Editing a nanobody against an acyl carrier protein

The target is an acyl carrier protein from Sphingomonadales: MGRLSEAEVEDTVRAVLRDVLAISEDRMAAFGDETELFGALPEFDSLAVAGVLTELEDRLGILIEDDEVDGDMLATFGALTRFAVARVGV

The starting binder is a nanobody, numbered sequentially along its chain: QVQLVETGGGLVQAGGSLRLSCAASGSTSSIIAMGWFRQAPGKEREFVATIIRKDGFTYYADSVKGRFTISRDNGKNMVYLQMHSLKPEDTAIYYCAAVTLRPTSGSNETRYWGQGTQVTVSS

In silico complex, binder last:
């Protein structure tokens, strides 16, 4: 698989959140860098954390280590996207 | 494998306080988040609170925000739920939960549950 652009990574993060958390297309379209995720979305509870992260691993072809998972990378759509971009090596 | 044991449940008057504890054992270094869920009679299990293992980030259901506090010990194998201003609506079995990113050795599970501890709030 070739190297993904930052925009492609962002699109993938948006799709993962939509699919795993069952959030409507209209709500997902409104997500931006500042949109709060873990700690703010009722859909994004402790059980959903593993599902979102493993789906990101699968779709982006990256590995997330247990000790990389913290509140900062889960806090906002922008933070999660930047985390993913850094692992893809764009 | 992760094992979780809850303690601290009981009967309390409305407006009172109670502290739940959850001890994790087994493959505890694989845990990325721990938390509490509850189930009242005839209702679906619902999220209460969570804490991220690495940095201690916490998240609460709206129904308990400001009244309940989740915390952990220095070893990160003990998680607590401090409950204040209890209401009859808080009556439920409270379950400790732990989440791993991928299955641990000898298990297909990424979600682990305790047996639950009963909290009863009388009016």
């Amino acid at each position: 698989m070739g190297r993904l652009s930052e925009a492609e990574v962002e699109d993938t993060v948006r799709a993962v959140l939509r699919d795993v958390l069952a959030i409507s297309e209209d709500r997902m379209a409104a997500f931006g860098d500042e949109t709060e995720l873990f700690g703010a979305l009722p859909e994004f509870d402790s059980l959903a954390v593993a599902g979102v992260l493993t789906e990101l691993e699968d779709r982006l072809g990256i590995l997330i280590e247990d000790d990389e998972v913290d509140g900062d990378m889960l806090a906002t759509f922008g933070a999660l996207t930047r985390f993913a971009v850094a692992r893809v090596g764009v | 494998q992760v094992q979780l044991v809850e303690t601290g449940g009981g009967l309390v008057q409305a407006g009172g306080s109670l502290r739940l504890s959850c001890a994790a054992s087994g493959s505890t270094s694989s845990i990325i988040a721990m938390g509490w869920f509850r189930q009242a009679p005839g209702k679906e299990r619902e999220f209460v609170a969570t804490i991220i293992r690495k940095d201690g980030f916490t998240y609460y259901a709206d129904s308990v925000k400001g009244r309940f506090t989740i915390s952990r010990d220095n070893g990160k194998n003990m998680v607590y739920l401090q409950m204040h201003s209890l209401k009859p609506e808080d009556t439920a079995i409270y379950y400790c939960a732990a989440v791993t990113l991928r299955p641990t050795s000898g298990s297909n599970e990424t979600r682990y549950w305790g047996q639950g501890t009963q909290v009863t709030v009388s009016s």

The binder's CDR2 lies against target F38, G39 and the stretch from D67 to D72. CDR1 touches target D66 and V69. CDR3 reaches target L53, T54 and I64, and its R102 forms a salt bridge with target E57. Binder F37, V99, R111 and W113 gather around target L47. Nothing here is measured in a lab: every structure and outcome is computed. Each mutant is compared with the working design, the best one so far.

The first edit is I52L in CDR2, where the isoleucine rests on target F38 and D70. As long as I52L is included, the binder is predicted to outbind the starting design. Leucine keeps the same partners, and binder V99 now meets target A50. Moving the branch farther from the backbone may give a better hydrophobic fit. I52L enters the working design.

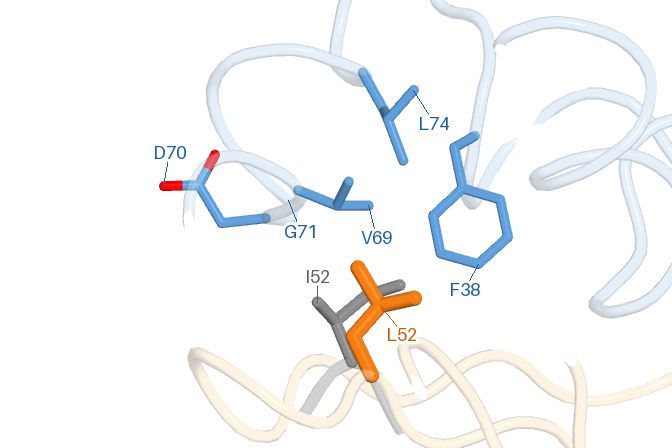
I52L near target F38, V69 and D70, with the old side chain gray, the new one orange and target residues blue. In every panel, a dashed line is a polar contact in that particular model; only those that persist from model to model count as bonds in the text.

Here S30T is examined, at a CDR1 serine that only grazes target D66. Predicted binding is unaffected. Threonine makes the same faint contact, so its extra methyl probably has little to press against. S30 stays.

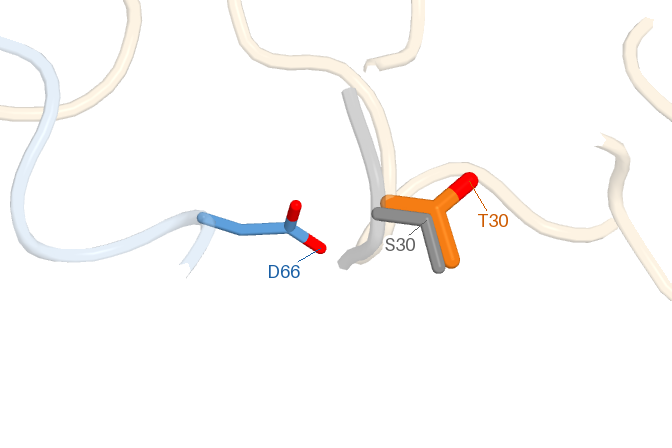
S30T beside target D66.

Also in CDR1, A33 just reaches target S46. In the A33L mutant, the binder's modelled hold on the target is stronger. Leucine settles against target S46 and V49, probably filling space that alanine leaves empty. Binder L101 adds contact with target D66, while binder F37 and F47 leave target D45 and binder K54 loses a salt bridge to target D70. A33L is carried forward.

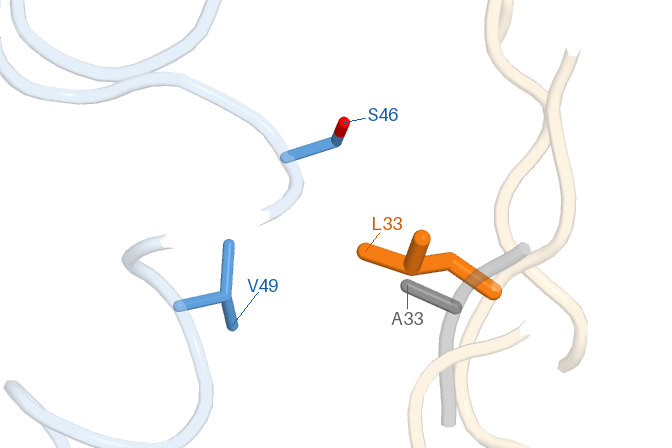
A33L with target S46 and V49.

L101F changes a CDR3 leucine nestled among target L53, T54, I64 and D66. In the prediction, it seems to hurt binding badly. The ring gains target A50 and E57 but loses T54. A broad, rigid side chain may not seat where leucine does, even though both are hydrophobic. L101 stays.

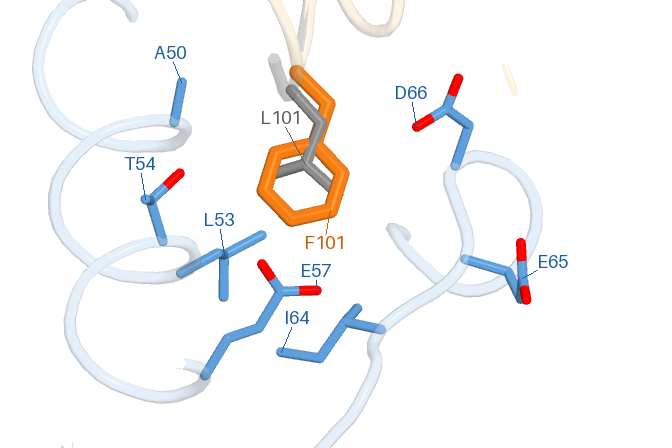
L101F among target A50, L53, T54, E57, I64 and D66.

F57S removes a CDR2 ring that leans on target F38 and G71. The mutant's predicted affinity increases. Serine only brushes G71, and F38 gains contact with binder Y59 while losing binder L52. The ring may have been crowding this corner, although the contacts alone do not establish that. F57S joins the working design.

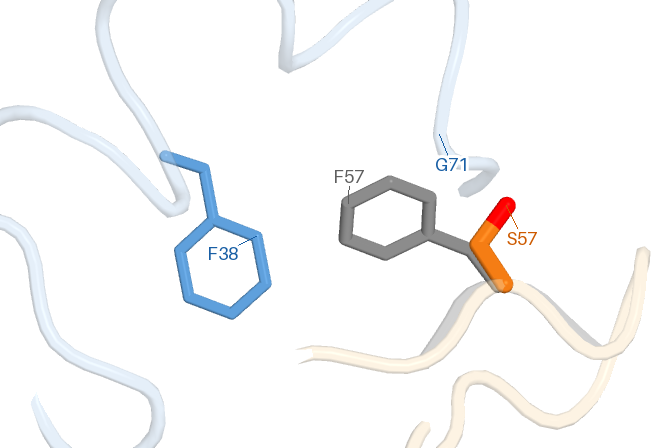
F57S near target F38 and G71.

S57Q lengthens that serine, with its faint touch on target G71. With S57Q included, the binder is expected to track the working design closely. Glutamine makes fuller contact with G71, but that contact apparently adds little. S57 is retained.

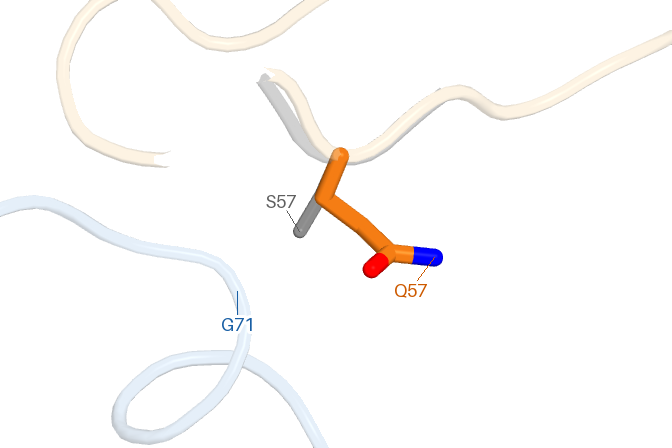
S57Q beside target G71.

Next comes Y59R, at a CDR2 tyrosine lying on target F38 and G39. Predicted binding is diminished. Arginine keeps both partners and adds a hydrogen bond to the F38 backbone. Binder L52 regains F38, while binder T50 loses its hydrogen bond to target S46. A flexible, charged chain is probably a poor substitute for a flat ring on this patch. Y59 stays.

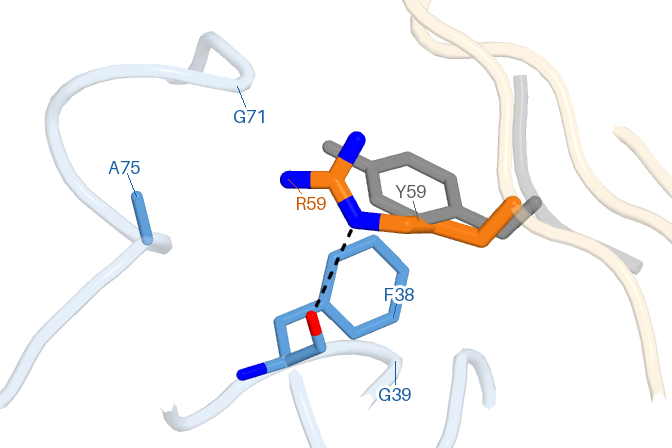
Y59R with target F38 and G39.

S30G removes the CDR1 side chain that skims target D66. The modelled hold on the target is unchanged. Glycine remains at the fringe of D66, and together with S30T this suggests that the position contributes little. The edit is not kept.

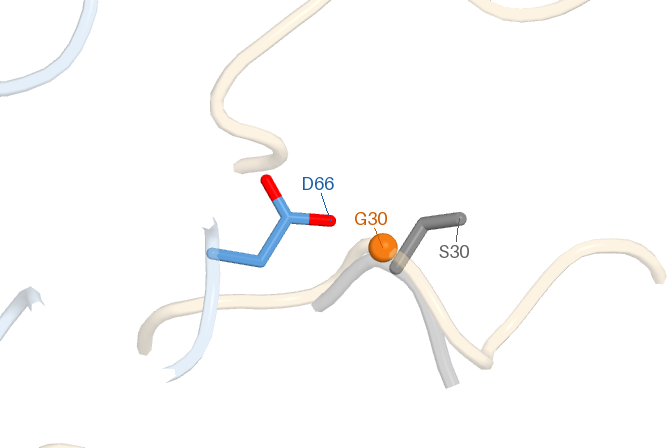
S30G beside target D66.

Y59V puts a small, branched residue in place of the tyrosine on target F38 and G39. It seems to hurt predicted binding. Valine still touches both, and binder L52 again picks up F38. Since arginine also falls short, the site probably favors the broad aromatic face, which neither length nor hydrophobicity replaces. Y59 remains.

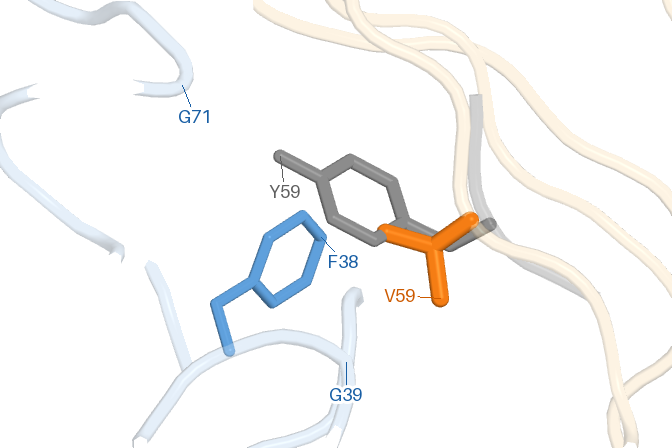
Y59V with target F38 and G39.

L101E introduces a charge where the leucine meets target L53, T54, I64 and D66. Computed affinity decreases sharply. Glutamate keeps L53 and I64 but lies close to the acidic target residues E57 and D66. New contacts from binder K54 and T110 do not compensate. Repulsion and the cost of burying a carboxylate are the likely causes, and L101 stays.

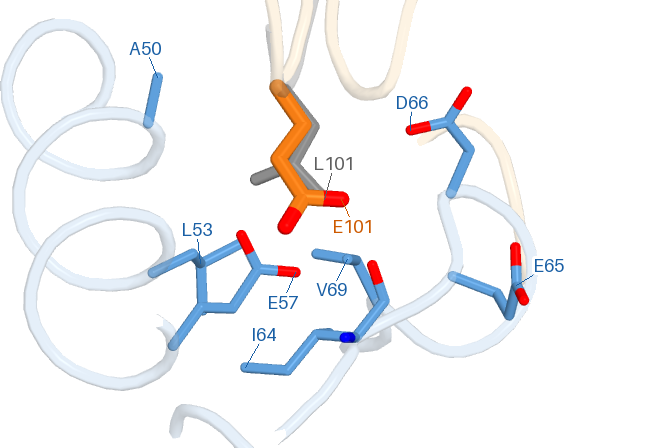
L101E among target L53, E57, I64 and D66.

S57G trims away the serine that brushes target G71. The binder is predicted to stay level with the working design. Glycine has no lasting target contact, and binder L52 regains target F38. With serine, glutamine and glycine all alike, the earlier gain probably comes from losing the phenylalanine. S57 is left in place.

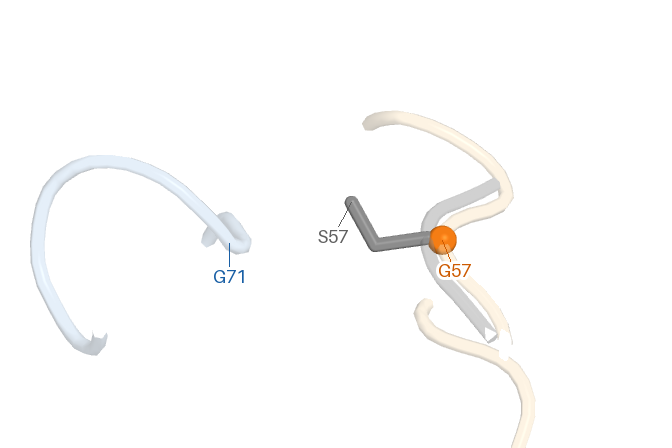
S57G near target G71.

Here L52N is examined, at the CDR2 leucine that rests on target D70. Predicted binding is greatly diminished. Asparagine keeps D70 and forms a hydrogen bond to the target V69 backbone. Among other shifts, binder T50 loses its hydrogen bond to target S46 and binder K54 leaves D70. Asparagine is close to leucine in shape, so the loss suggests that this spot beside target F38, V69 and L74 needs a nonpolar side chain. L52 stays.

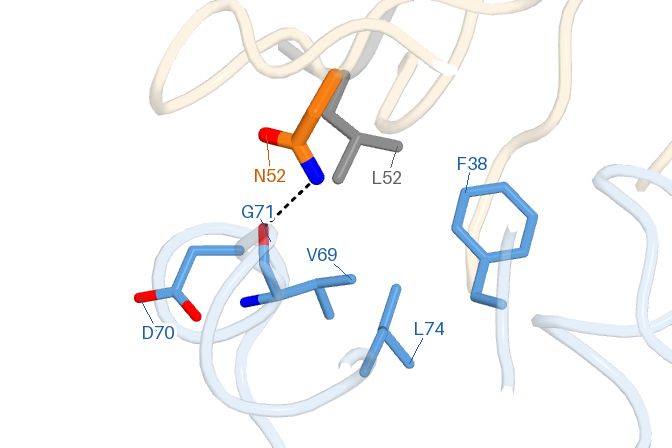
L52N among target F38, V69, D70 and L74.

K54 in CDR2 lies along target D67 and D70. In the K54H mutant, the modelled hold is unchanged. Histidine gives up D70 but still touches D67 and forms a hydrogen bond to its backbone. A full positive charge seems unnecessary here, despite the acidic neighbors. K54 is retained.

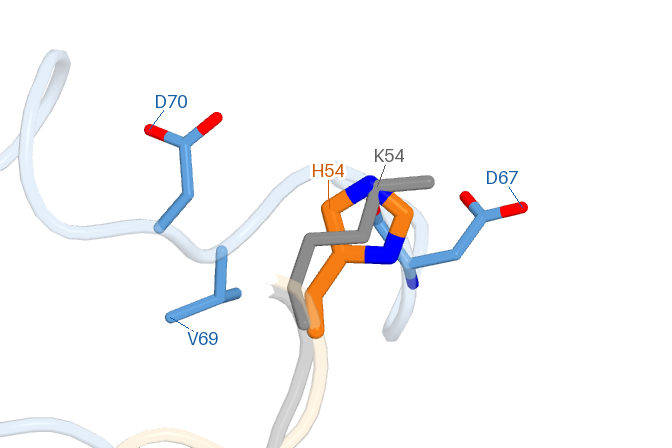
K54H near target D67 and D70.

D55N neutralizes a CDR2 aspartate that sits against the like-charged target D70 and accepts a hydrogen bond from the target G71 backbone. The prediction suggests that it hurts binding. Asparagine loses that bond and only skims D70, G71 and D72, while binder L52 gains target F38 and binder K54 bonds to the target D67 backbone. The aspartate's hydrogen bond probably outweighs the nearby repulsion. D55 stays.

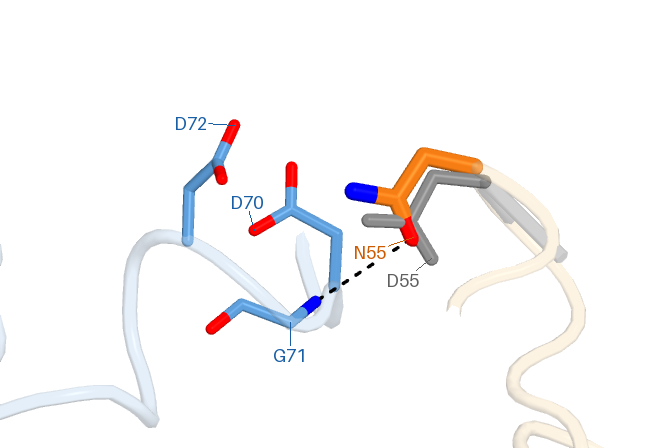
D55N with target D70, G71 and D72.

L101F returns, now on a design carrying F57S, with the leucine still against target L53, T54, I64 and D66. Predicted affinity again decreases steeply. As before, the ring trades T54 for A50 and E57, and this time binder K54 also bonds to the target D67 backbone. The repeat supports a shape mismatch at this site. L101 remains.

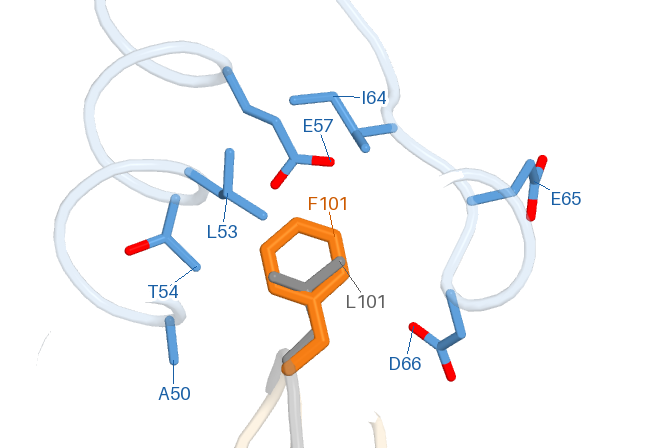
L101F among target A50, L53, T54, E57, I64 and D66.

R111V shortens a CDR3 arginine that lies on target L47 and forms a hydrogen bond to its backbone. With R111V included, the binder is expected to match the working design. Valine loses the bond but keeps the contact with L47, so nonpolar contact may be enough here. The edit is not adopted.

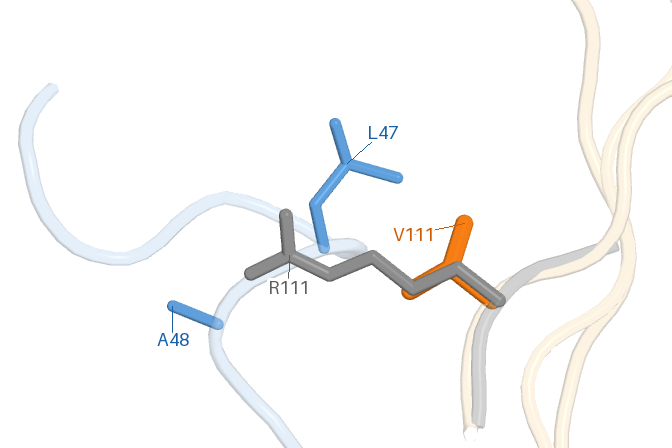
R111V beside target L47 and A48.

The best design carries A33L, I52L and F57S. It is predicted to bind far better than the start, and its interface is modelled with confidence.

Final sequence: QVQLVETGGGLVQAGGSLRLSCAASGSTSSIILMGWFRQAPGKEREFVATILRKDGSTYYADSVKGRFTISRDNGKNMVYLQMHSLKPEDTAIYYCAAVTLRPTSGSNETRYWGQGTQVTVSS

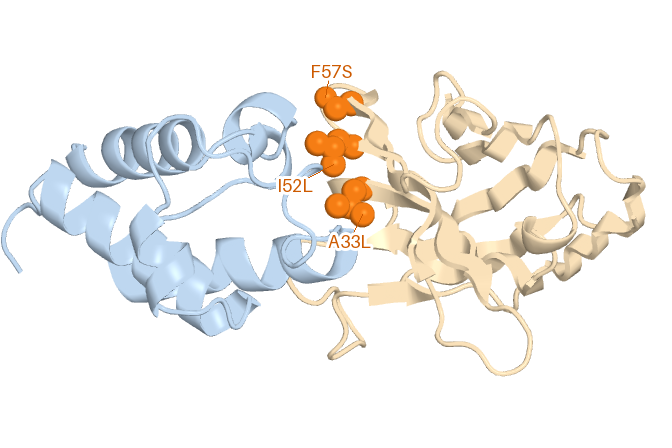
The final complex, with the target pale blue, the binder pale orange and the side chains that differ from the start as orange spheres.

On this target, the predictions favor well-fitted nonpolar side chains set among the acidic residues. They favor leucine at binder 101 against target L53, T54 and I64, at binder 52 beside target D70, and at binder 33 against target S46 and V49. They also favor tyrosine at binder 59 over target F38 and G39, and aspartate at binder 55 to bond with the target G71 backbone. Binder 57 does better with serine, glycine or glutamine than with phenylalanine, while binder 30, 54 and 111 tolerate the replacements tried.

Other contacts in the final model are never edited, so their worth is untested. These include binder R102 pairing with target E57 and D66, binder T50 bonding to target S46, binder I32 on target D66 and V69, and binder F37 and W113 on target L47.

The predictions argue against phenylalanine or glutamate at binder 101, asparagine at 52 or 55, and arginine or valine at 59. In these models, a new hydrogen bond does not make up for losing a well-seated nonpolar surface, and removing a like charge does not pay when a backbone hydrogen bond goes with it.